Interviewer: The target is the hydrogenase maturation factor HypA: MHELSIAKSLIELACGEAEKVDRAVEAVHIKVGAMSGVVPETLVYAYEFVSQGTILEGSRLIIEDVPVTIFCQPCGKLQELSGIQSFACPECGAVSSDLRAGRELEITALEVACAAGDRG

The starting binder is a nanobody, numbered sequentially along its chain: QVQLQESGGGLVQPGGSLRLSCAASGRTSDDYFTSWFRQAPGKEREFVAVADSKNGNTFYADSVQGRFTVSRDDAKNTVYLQMNSLKPEDTAVYYCAILDFPYYGSYYEYWGQGTQVTVSS

Modelled complex:
């Protein structure tokens, strides 16, 4: 369910952008945060399903997994976590609720066909 | 508001068949997905199948591919899940759901109450 609604939103946004450039889209690049609740493999299948019958049919979904990053007050800096099981700083062990990354769900780029139909 | 009611569940032997029905009341937009999920005791709800209202495309979980088929009767506003070659691991409460996309960037999610399917000798 979650991945289907995300894929629908992604396809709607990407179709809108693809119409503006009037070029074949070969891939859609997105960031997916570890806290998003999204299973990347499942999202790829959802994307393939939703893209059928659109101008994005046959395009690839390229996912960048974004780990959780917290701000650690004792260390005074950002700390990247290896999972979502604990929000403890890997350097000092202090637990942080100040999440600075890991909730992303956004398109970052459209990969378009090279040189064909250059519209200037 | 959309309300969903599943029916057709029951007890069946391994290798048997069942057809689940999902009757919808209320109004969706023209752009929605109908889907089936299932939940076995002690497990998380898992995806089974989905159909796109606009183009009729379907997609199935690997565990049911080739055994389950989604169909729709638009006149009755009812979606079906035909389950063949049933296995004990298919035992679960089956839920029908609609994701309705009435306008850009938003969706509504509606769930049925579930129907029990038990596959046992």
């Amino acid at each position: 369910m979650h991945e289907l609604s995300i894929a629908k939103s992604l396809i709607e946004l990407a179709c809108g952008e693809a119409e503006k450039v009037d070029r074949a889209v070969e891939a859609v690049h997105i960031k997916v945060g570890a806290m998003s609740g999204v299973v990347p493999e499942t999202l790829v299948y959802a994307y393939e399903f939703v893209s059928q019958g659109t101008i994005l049919e046959g395009s690839r979904l390229i996912i960048e997994d974004v780990p959780v990053t917290i701000f650690c007050q004792p260390c005074g800096k950002l700390q990247e976590l290896s999972g979502i099981q604990s929000f403890a700083c890997p350097e000092c062990g202090a637990v942080s609720s100040d999440l600075r990354a890991g909730r992303e769900l956004e398109i970052t780029a459209l990969e378009v066909a090279c040189a064909a139909g250059d519209r200037g | 508001q959309v309300q969903l009611q599943e029916s057709g569940g029951g007890l069946v032997q391994p290798g048997g068949s069942l057809r689940l029905s999902c009757a919808a009341s209320g109004r969706t937009s023209d752009d929605y997905f109908t889907s089936w999920f299932r939940q076995a005791p002690g497990k998380e709800r898992e995806f089974v199948a989905v159909a796109d209202s606009k183009n009729g495309n379907t997609f199935y979980a690997d565990s049911v591919q080739g055994r389950f088929t989604v169909s729709r009767d638009d006149a009755k506003n009812t979606v079906y899940l035909q389950m063949n070659s049933l296995k004990p691991e298919d035992t679960a409460v089956y839920y029908c759901a609609i994701l309705d996309f009435p306008y850009y960037g938003s969706y509504y999610e509606y769930w049925g109450q579930g129907t029990q399917v038990t596959v046992s000798s």

Designer: Every structure and binding change here is a computed prediction, with nothing measured in the lab.

Interviewer: Should I expect phenylalanine 33 to tryptophan, with tyrosine 107 to valine, to change binding?

Designer: Yes, for the worse, according to the prediction. In the starting binder, Phe33 in CDR1 rests against the target's Leu4, Lys8, Phe49 and Val50, and Tyr107 in CDR3 against its Ser5. The mutant has no reliable placement, so I can't say which edit is responsible.

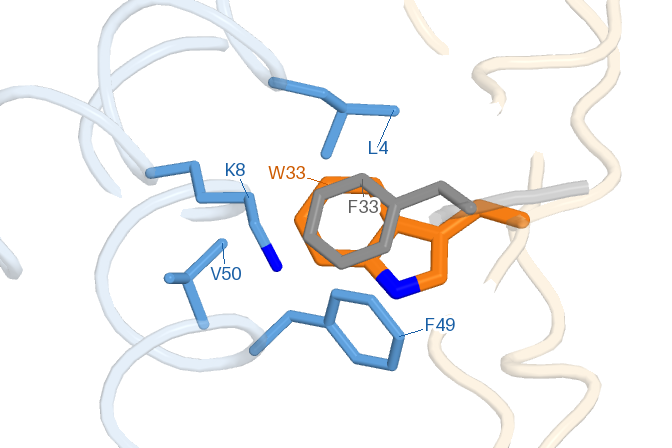
Phenylalanine 33 to tryptophan beside target Leu4, Lys8, Phe49 and Val50, with the old side chain gray, the new one orange and target residues blue. These views use one predicted model apiece and draw its polar contacts as dashes; a bond that most other predictions lack is treated as absent in the text.

Interviewer: With phenylalanine 59 to leucine and tyrosine 107 to valine, is predicted binding tighter or looser?

Designer: Tighter, so this becomes the working design. Leu59 in CDR2 keeps the hydrophobic contact with target Phe49 but gives up target Tyr45. Val107 only grazes target Ser5, which the binder's Leu99 stops touching. These losses don't explain the gain, though Val107's presence in both mutants suggests Trp33 troubled the previous one.

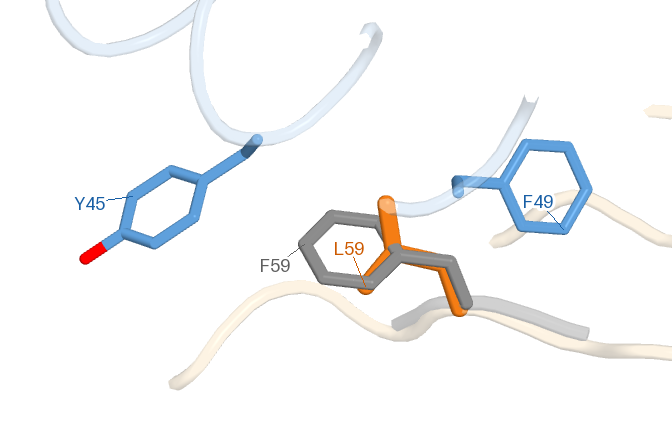
Phenylalanine 59 to leucine beside target Tyr45 and Phe49.

Interviewer: Does serine 35 to arginine, with tyrosine 104 to glutamate, gain or lose predicted affinity?

Designer: It loses a great deal. Ser35 in CDR1 brushes target Met1, and Tyr104 in CDR3 lies against target Glu12. The mutant's position is uncertain, but glutamate might repel Glu12, and arginine might be hard to bury.

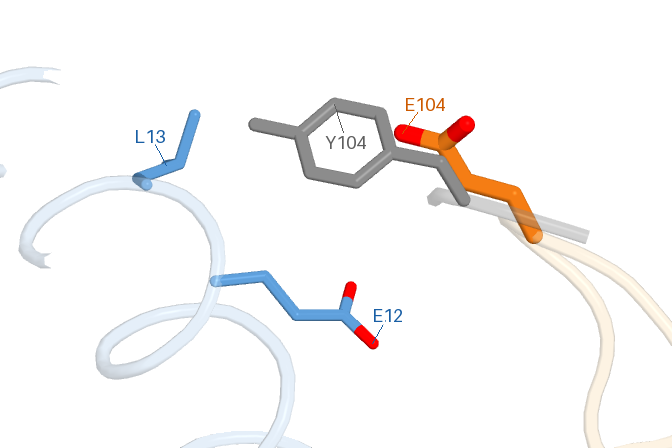
Tyrosine 104 to glutamate beside target Glu12 and Leu13.

Interviewer: Would leucine 99 to phenylalanine, with phenylalanine 101 to serine, leave predicted binding intact?

Designer: No, it gets much worse. In CDR3, Leu99 touches target Met1 and Leu4, while Phe101 leans on target Lys8. No dependable arrangement emerges for the mutant. Crowding at 99 or lost packing at 101 could each contribute.

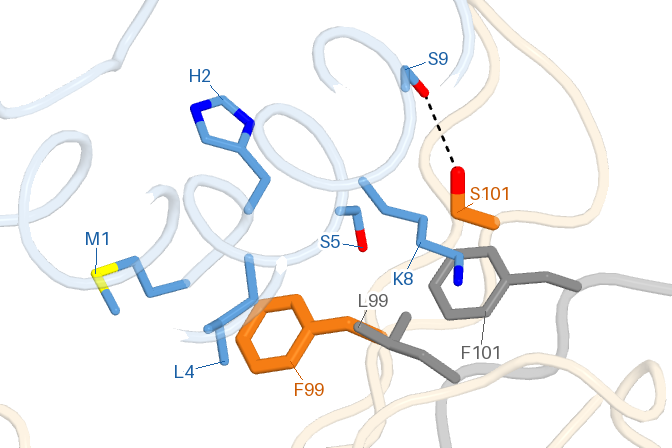
Leucine 99 to phenylalanine and phenylalanine 101 to serine near target Met1, Leu4, Ser5 and Lys8.

Interviewer: Is phenylalanine 101 to glutamine alone predicted to bind more tightly or more loosely than the working design?

Designer: More loosely, and its placement is unresolved. Lysine has a long hydrocarbon stem, and I infer that a phenyl ring covers that part of target Lys8 better than a flexible, polar glutamine does.

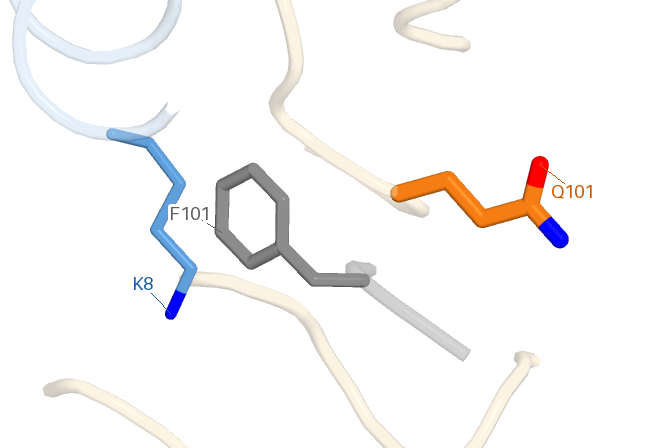
Phenylalanine 101 to glutamine beside target Lys8.

Interviewer: Tell me whether aspartate 31 to threonine gains or loses affinity.

Designer: It is predicted to lose heavily. Asp31 in CDR1 forms a salt bridge with target Lys8, while sitting near the like-charged target Glu12. Neutral threonine would remove both attraction and repulsion. The mutant can't be placed with confidence, but the attraction seems to matter more in this arrangement.

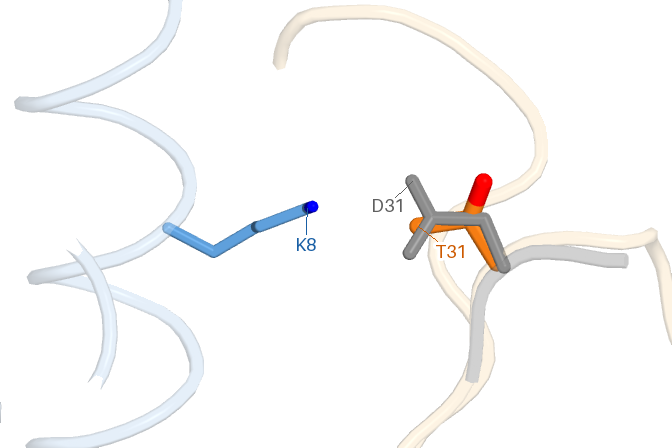
Aspartate 31 to threonine beside target Lys8, with the mutant overlaid on the working design's pose.

Interviewer: What should I expect from threonine 58 to asparagine with leucine 59 to glutamine?

Designer: Much weaker predicted binding. In CDR2, Thr58 hardly reaches target Phe49, whereas Leu59 sits against it. A polar amide may be a poor partner for that ring, but the edits come together and leave no clear pose to inspect.

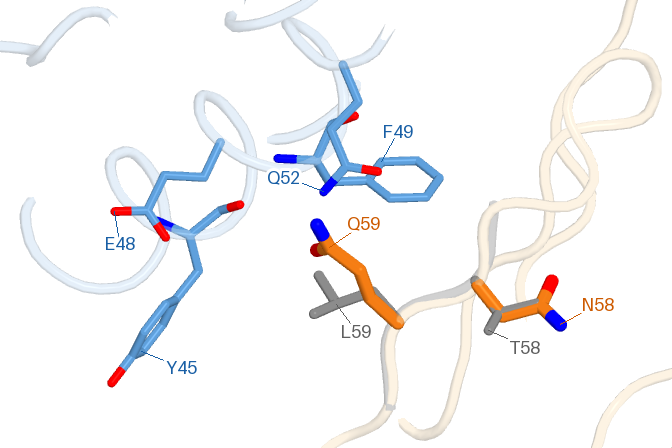
Threonine 58 to asparagine and leucine 59 to glutamine near target Tyr45, Glu48, Phe49 and Gln52, overlaid on the working design's pose.

Interviewer: Does leucine 59 to phenylalanine, with glutamate 109 to leucine, tighten or loosen predicted binding?

Designer: It loosens it greatly, with no trustworthy placement. The first edit restores the starting residue beside target Phe49. The second strips the charge from a CDR3 residue touching target Met1. The starting binder accommodates Phe59, so I suspect Leu109, though nothing isolates it.

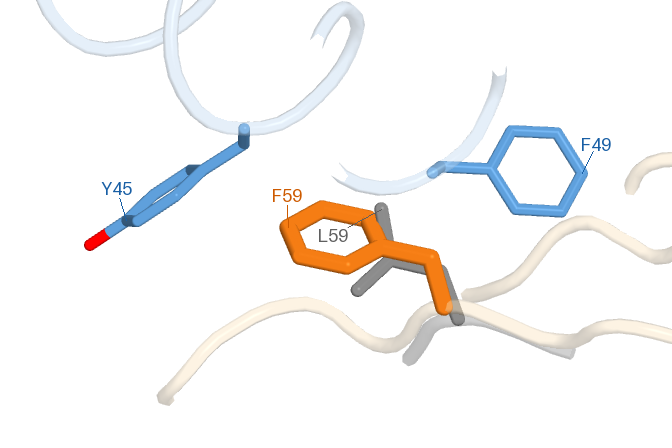
Leucine 59 to phenylalanine beside target Tyr45 and Phe49.

Interviewer: Is affinity gained or lost with threonine 58 to glycine and tyrosine 104 to phenylalanine?

Designer: Lost, in the prediction. Gly58 skims target Phe49 as threonine does, and Phe104 keeps target Glu12 while adding Leu13. Elsewhere, though, the binder's Asn55 loses its hydrogen bond to the backbone of target Gln52, its Glu109 leaves target Met1, and its Lys54 approaches the like-charged target Lys8. Those costs may outweigh the added packing.

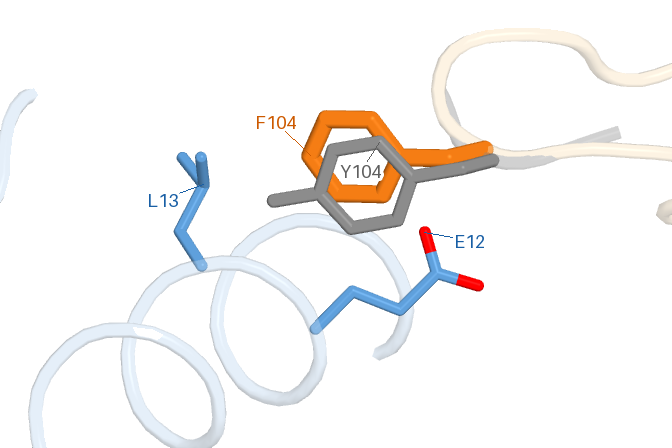
Tyrosine 104 to phenylalanine beside target Glu12 and Leu13.

Interviewer: Should aspartate 52 to leucine preserve binding or change it?

Designer: The prediction changes sharply for the worse, and the pose becomes uncertain. Asp52 in CDR2 touches target Phe49, which ought to suit leucine, so that contact doesn't explain it. Perhaps aspartate helps hold the loop's shape.

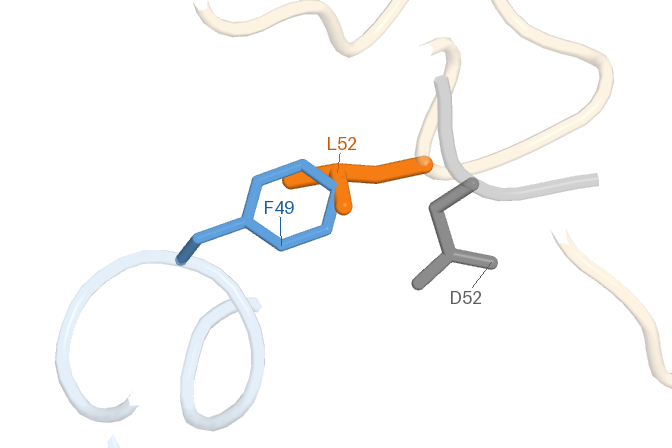
Aspartate 52 to leucine beside target Phe49, overlaid on the working design's pose.

Interviewer: With serine 35 to arginine and leucine 59 to valine, is binding expected to be tighter or looser?

Designer: Far looser, without a settled pose. Valine may be too short to reach target Phe49 as Leu59 does. Arginine again replaces the serine near target Met1, and both mutants carrying it fare badly, but each has a second edit.

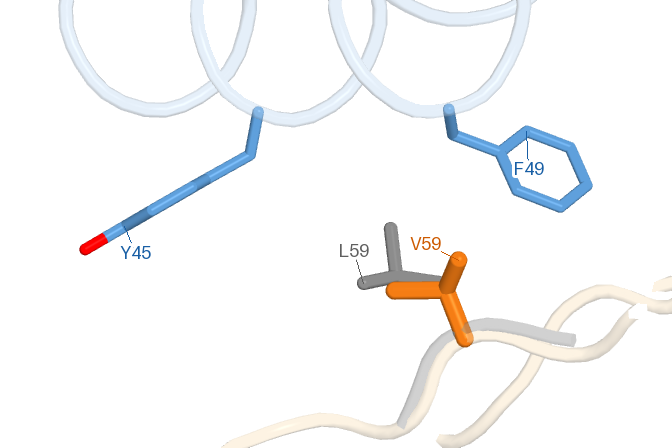
Leucine 59 to valine beside target Tyr45 and Phe49, overlaid on the working design's pose.

Interviewer: Does valine 50 to aspartate, with asparagine 57 to phenylalanine, gain or lose affinity?

Designer: It suffers a large predicted loss. In CDR2, the binder's Val50 nestles against target Leu4 and Phe49, and Asn57 hydrogen-bonds to target Gln52. The mutant's geometry is unclear, but it would put a charge on a hydrophobic patch and remove a hydrogen-bonding side chain. Either could hurt.

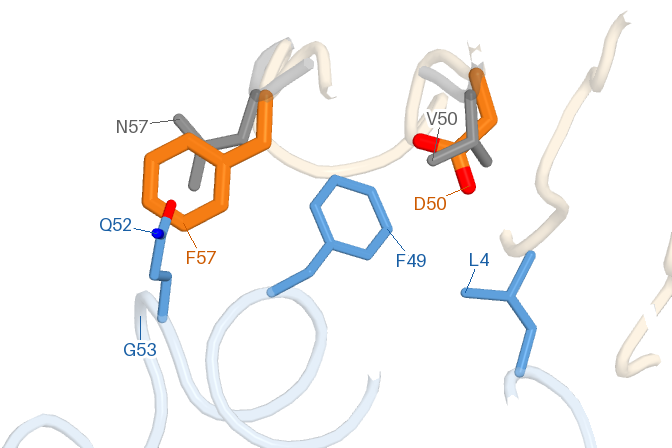
Valine 50 to aspartate and asparagine 57 to phenylalanine near target Leu4, Phe49 and Gln52, overlaid on the working design's pose.

Interviewer: Would phenylalanine 101 to tryptophan alter predicted binding?

Designer: Yes, for the worse, with no firm placement. Since glutamine also weakens the prediction, the spot beside target Lys8 seems to favor phenylalanine's particular size and nonpolar character. Being aromatic is apparently not enough.

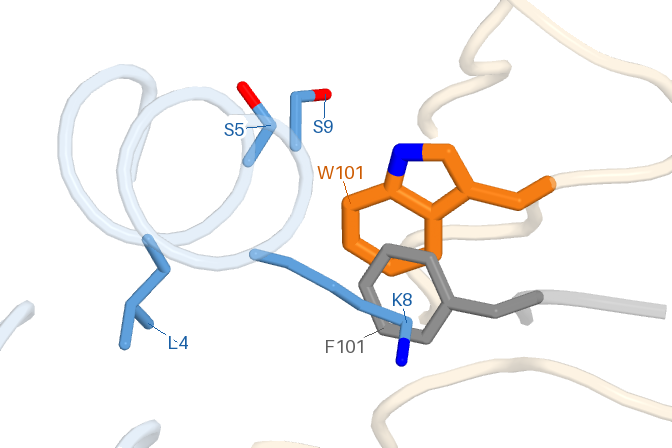
Phenylalanine 101 to tryptophan near target Leu4, Ser5, Lys8 and Ser9.

Interviewer: Is serine 35 to tryptophan, with asparagine 55 to arginine, predicted to bind more tightly or more loosely?

Designer: More tightly, and it becomes the working design. Where serine only brushes target Met1, Trp35 presses against target Leu4 and Ala46. Arg55 in CDR2 gives up asparagine's hydrogen bond to the backbone of target Gln52 and finds no lasting partner.

The binder also shifts. Its framework Phe37 reaches target Leu4, and its framework Arg45 forms a salt bridge with target Glu3. Its Phe33 trades target Leu4 for Lys8, while its Asp31 loses both the bridge to Lys8 and the repulsion from Glu12. Trp35 filling hydrophobic space is a plausible cause, though neither edit appears alone.

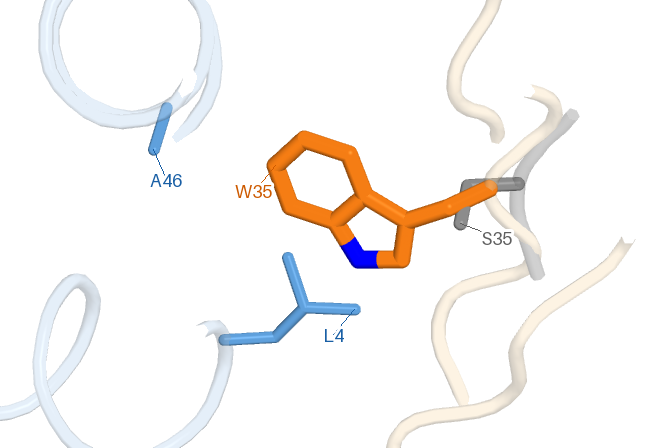
Serine 35 to tryptophan beside target Leu4 and Ala46, with the previous binder overlaid on the new pose.

Interviewer: Tell me whether phenylalanine 33 to tryptophan gains or loses affinity on this working design.

Designer: It gains predicted affinity and is kept. Trp33 retains target Lys8 and Phe49, and its larger ring also reaches target Val50. The binder's Trp35 adds target Thr42, its Thr58 makes a backbone hydrogen bond to target Gln52, and its Glu46 moves clear of the like-charged target Glu41. This edit was part of a weaker mutant earlier, so the shifted pose may be what makes room for it.

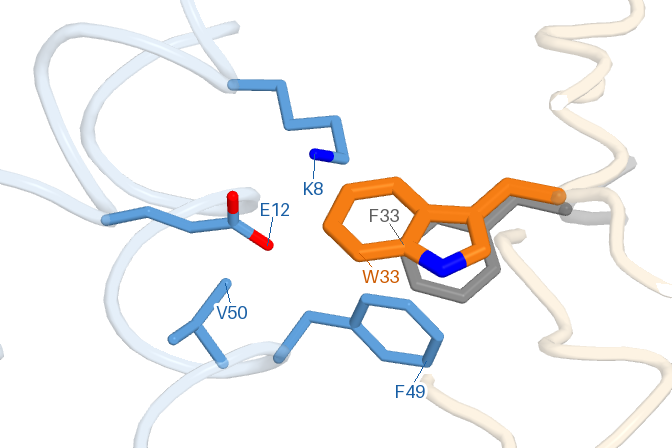
Phenylalanine 33 to tryptophan beside target Lys8, Glu12, Phe49 and Val50.

Interviewer: Which design comes out best overall?

Designer: That last one, with a confidently modelled interface and far better predicted binding than the start. It carries Trp33, Trp35, Arg55, Leu59 and Val107: QVQLQESGGGLVQPGGSLRLSCAASGRTSDDYWTWWFRQAPGKEREFVAVADSKRGNTLYADSVQGRFTVSRDDAKNTVYLQMNSLKPEDTAVYYCAILDFPYYGSVYEYWGQGTQVTVSS

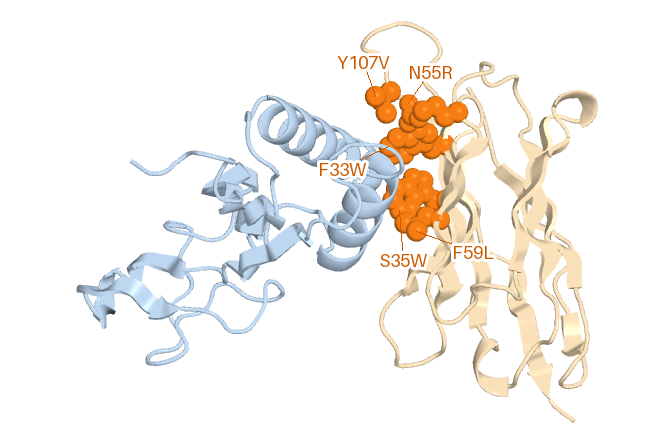
The final complex, with the target pale blue, the binder pale orange and side chains that differ from the start as orange spheres.

Interviewer: What does this target want from a binder?

Designer: The predictions favor hydrophobic cover for its helical face around Leu4, Tyr45, Ala46 and Phe49. On the binder, that means tryptophans at 33 and 35, supported by Val50, Leu59, Leu99 and framework Phe37 and Trp111, with Phe101 against the target's Lys8.

They also favor polar partners around that patch. The binder's Arg45 pairs with target Glu3, its Asn57 and Thr58 hydrogen-bond to target Gln52, and its Glu109 hydrogen-bonds to target Ser5 and the backbone of Leu4 and Ser5.

Single edits argue against leucine at 52 and glutamine or tryptophan at 101. They also argue against threonine at 31, at least while Asp31 bridges to target Lys8. Paired edits warn, less firmly, against new charges at 35, 50 or 104, glutamine or valine at 59, and leucine at 109. All those losses precede the shift in pose, and as position 33 suggests, the preferred side chain can depend on how the rest of the binder sits.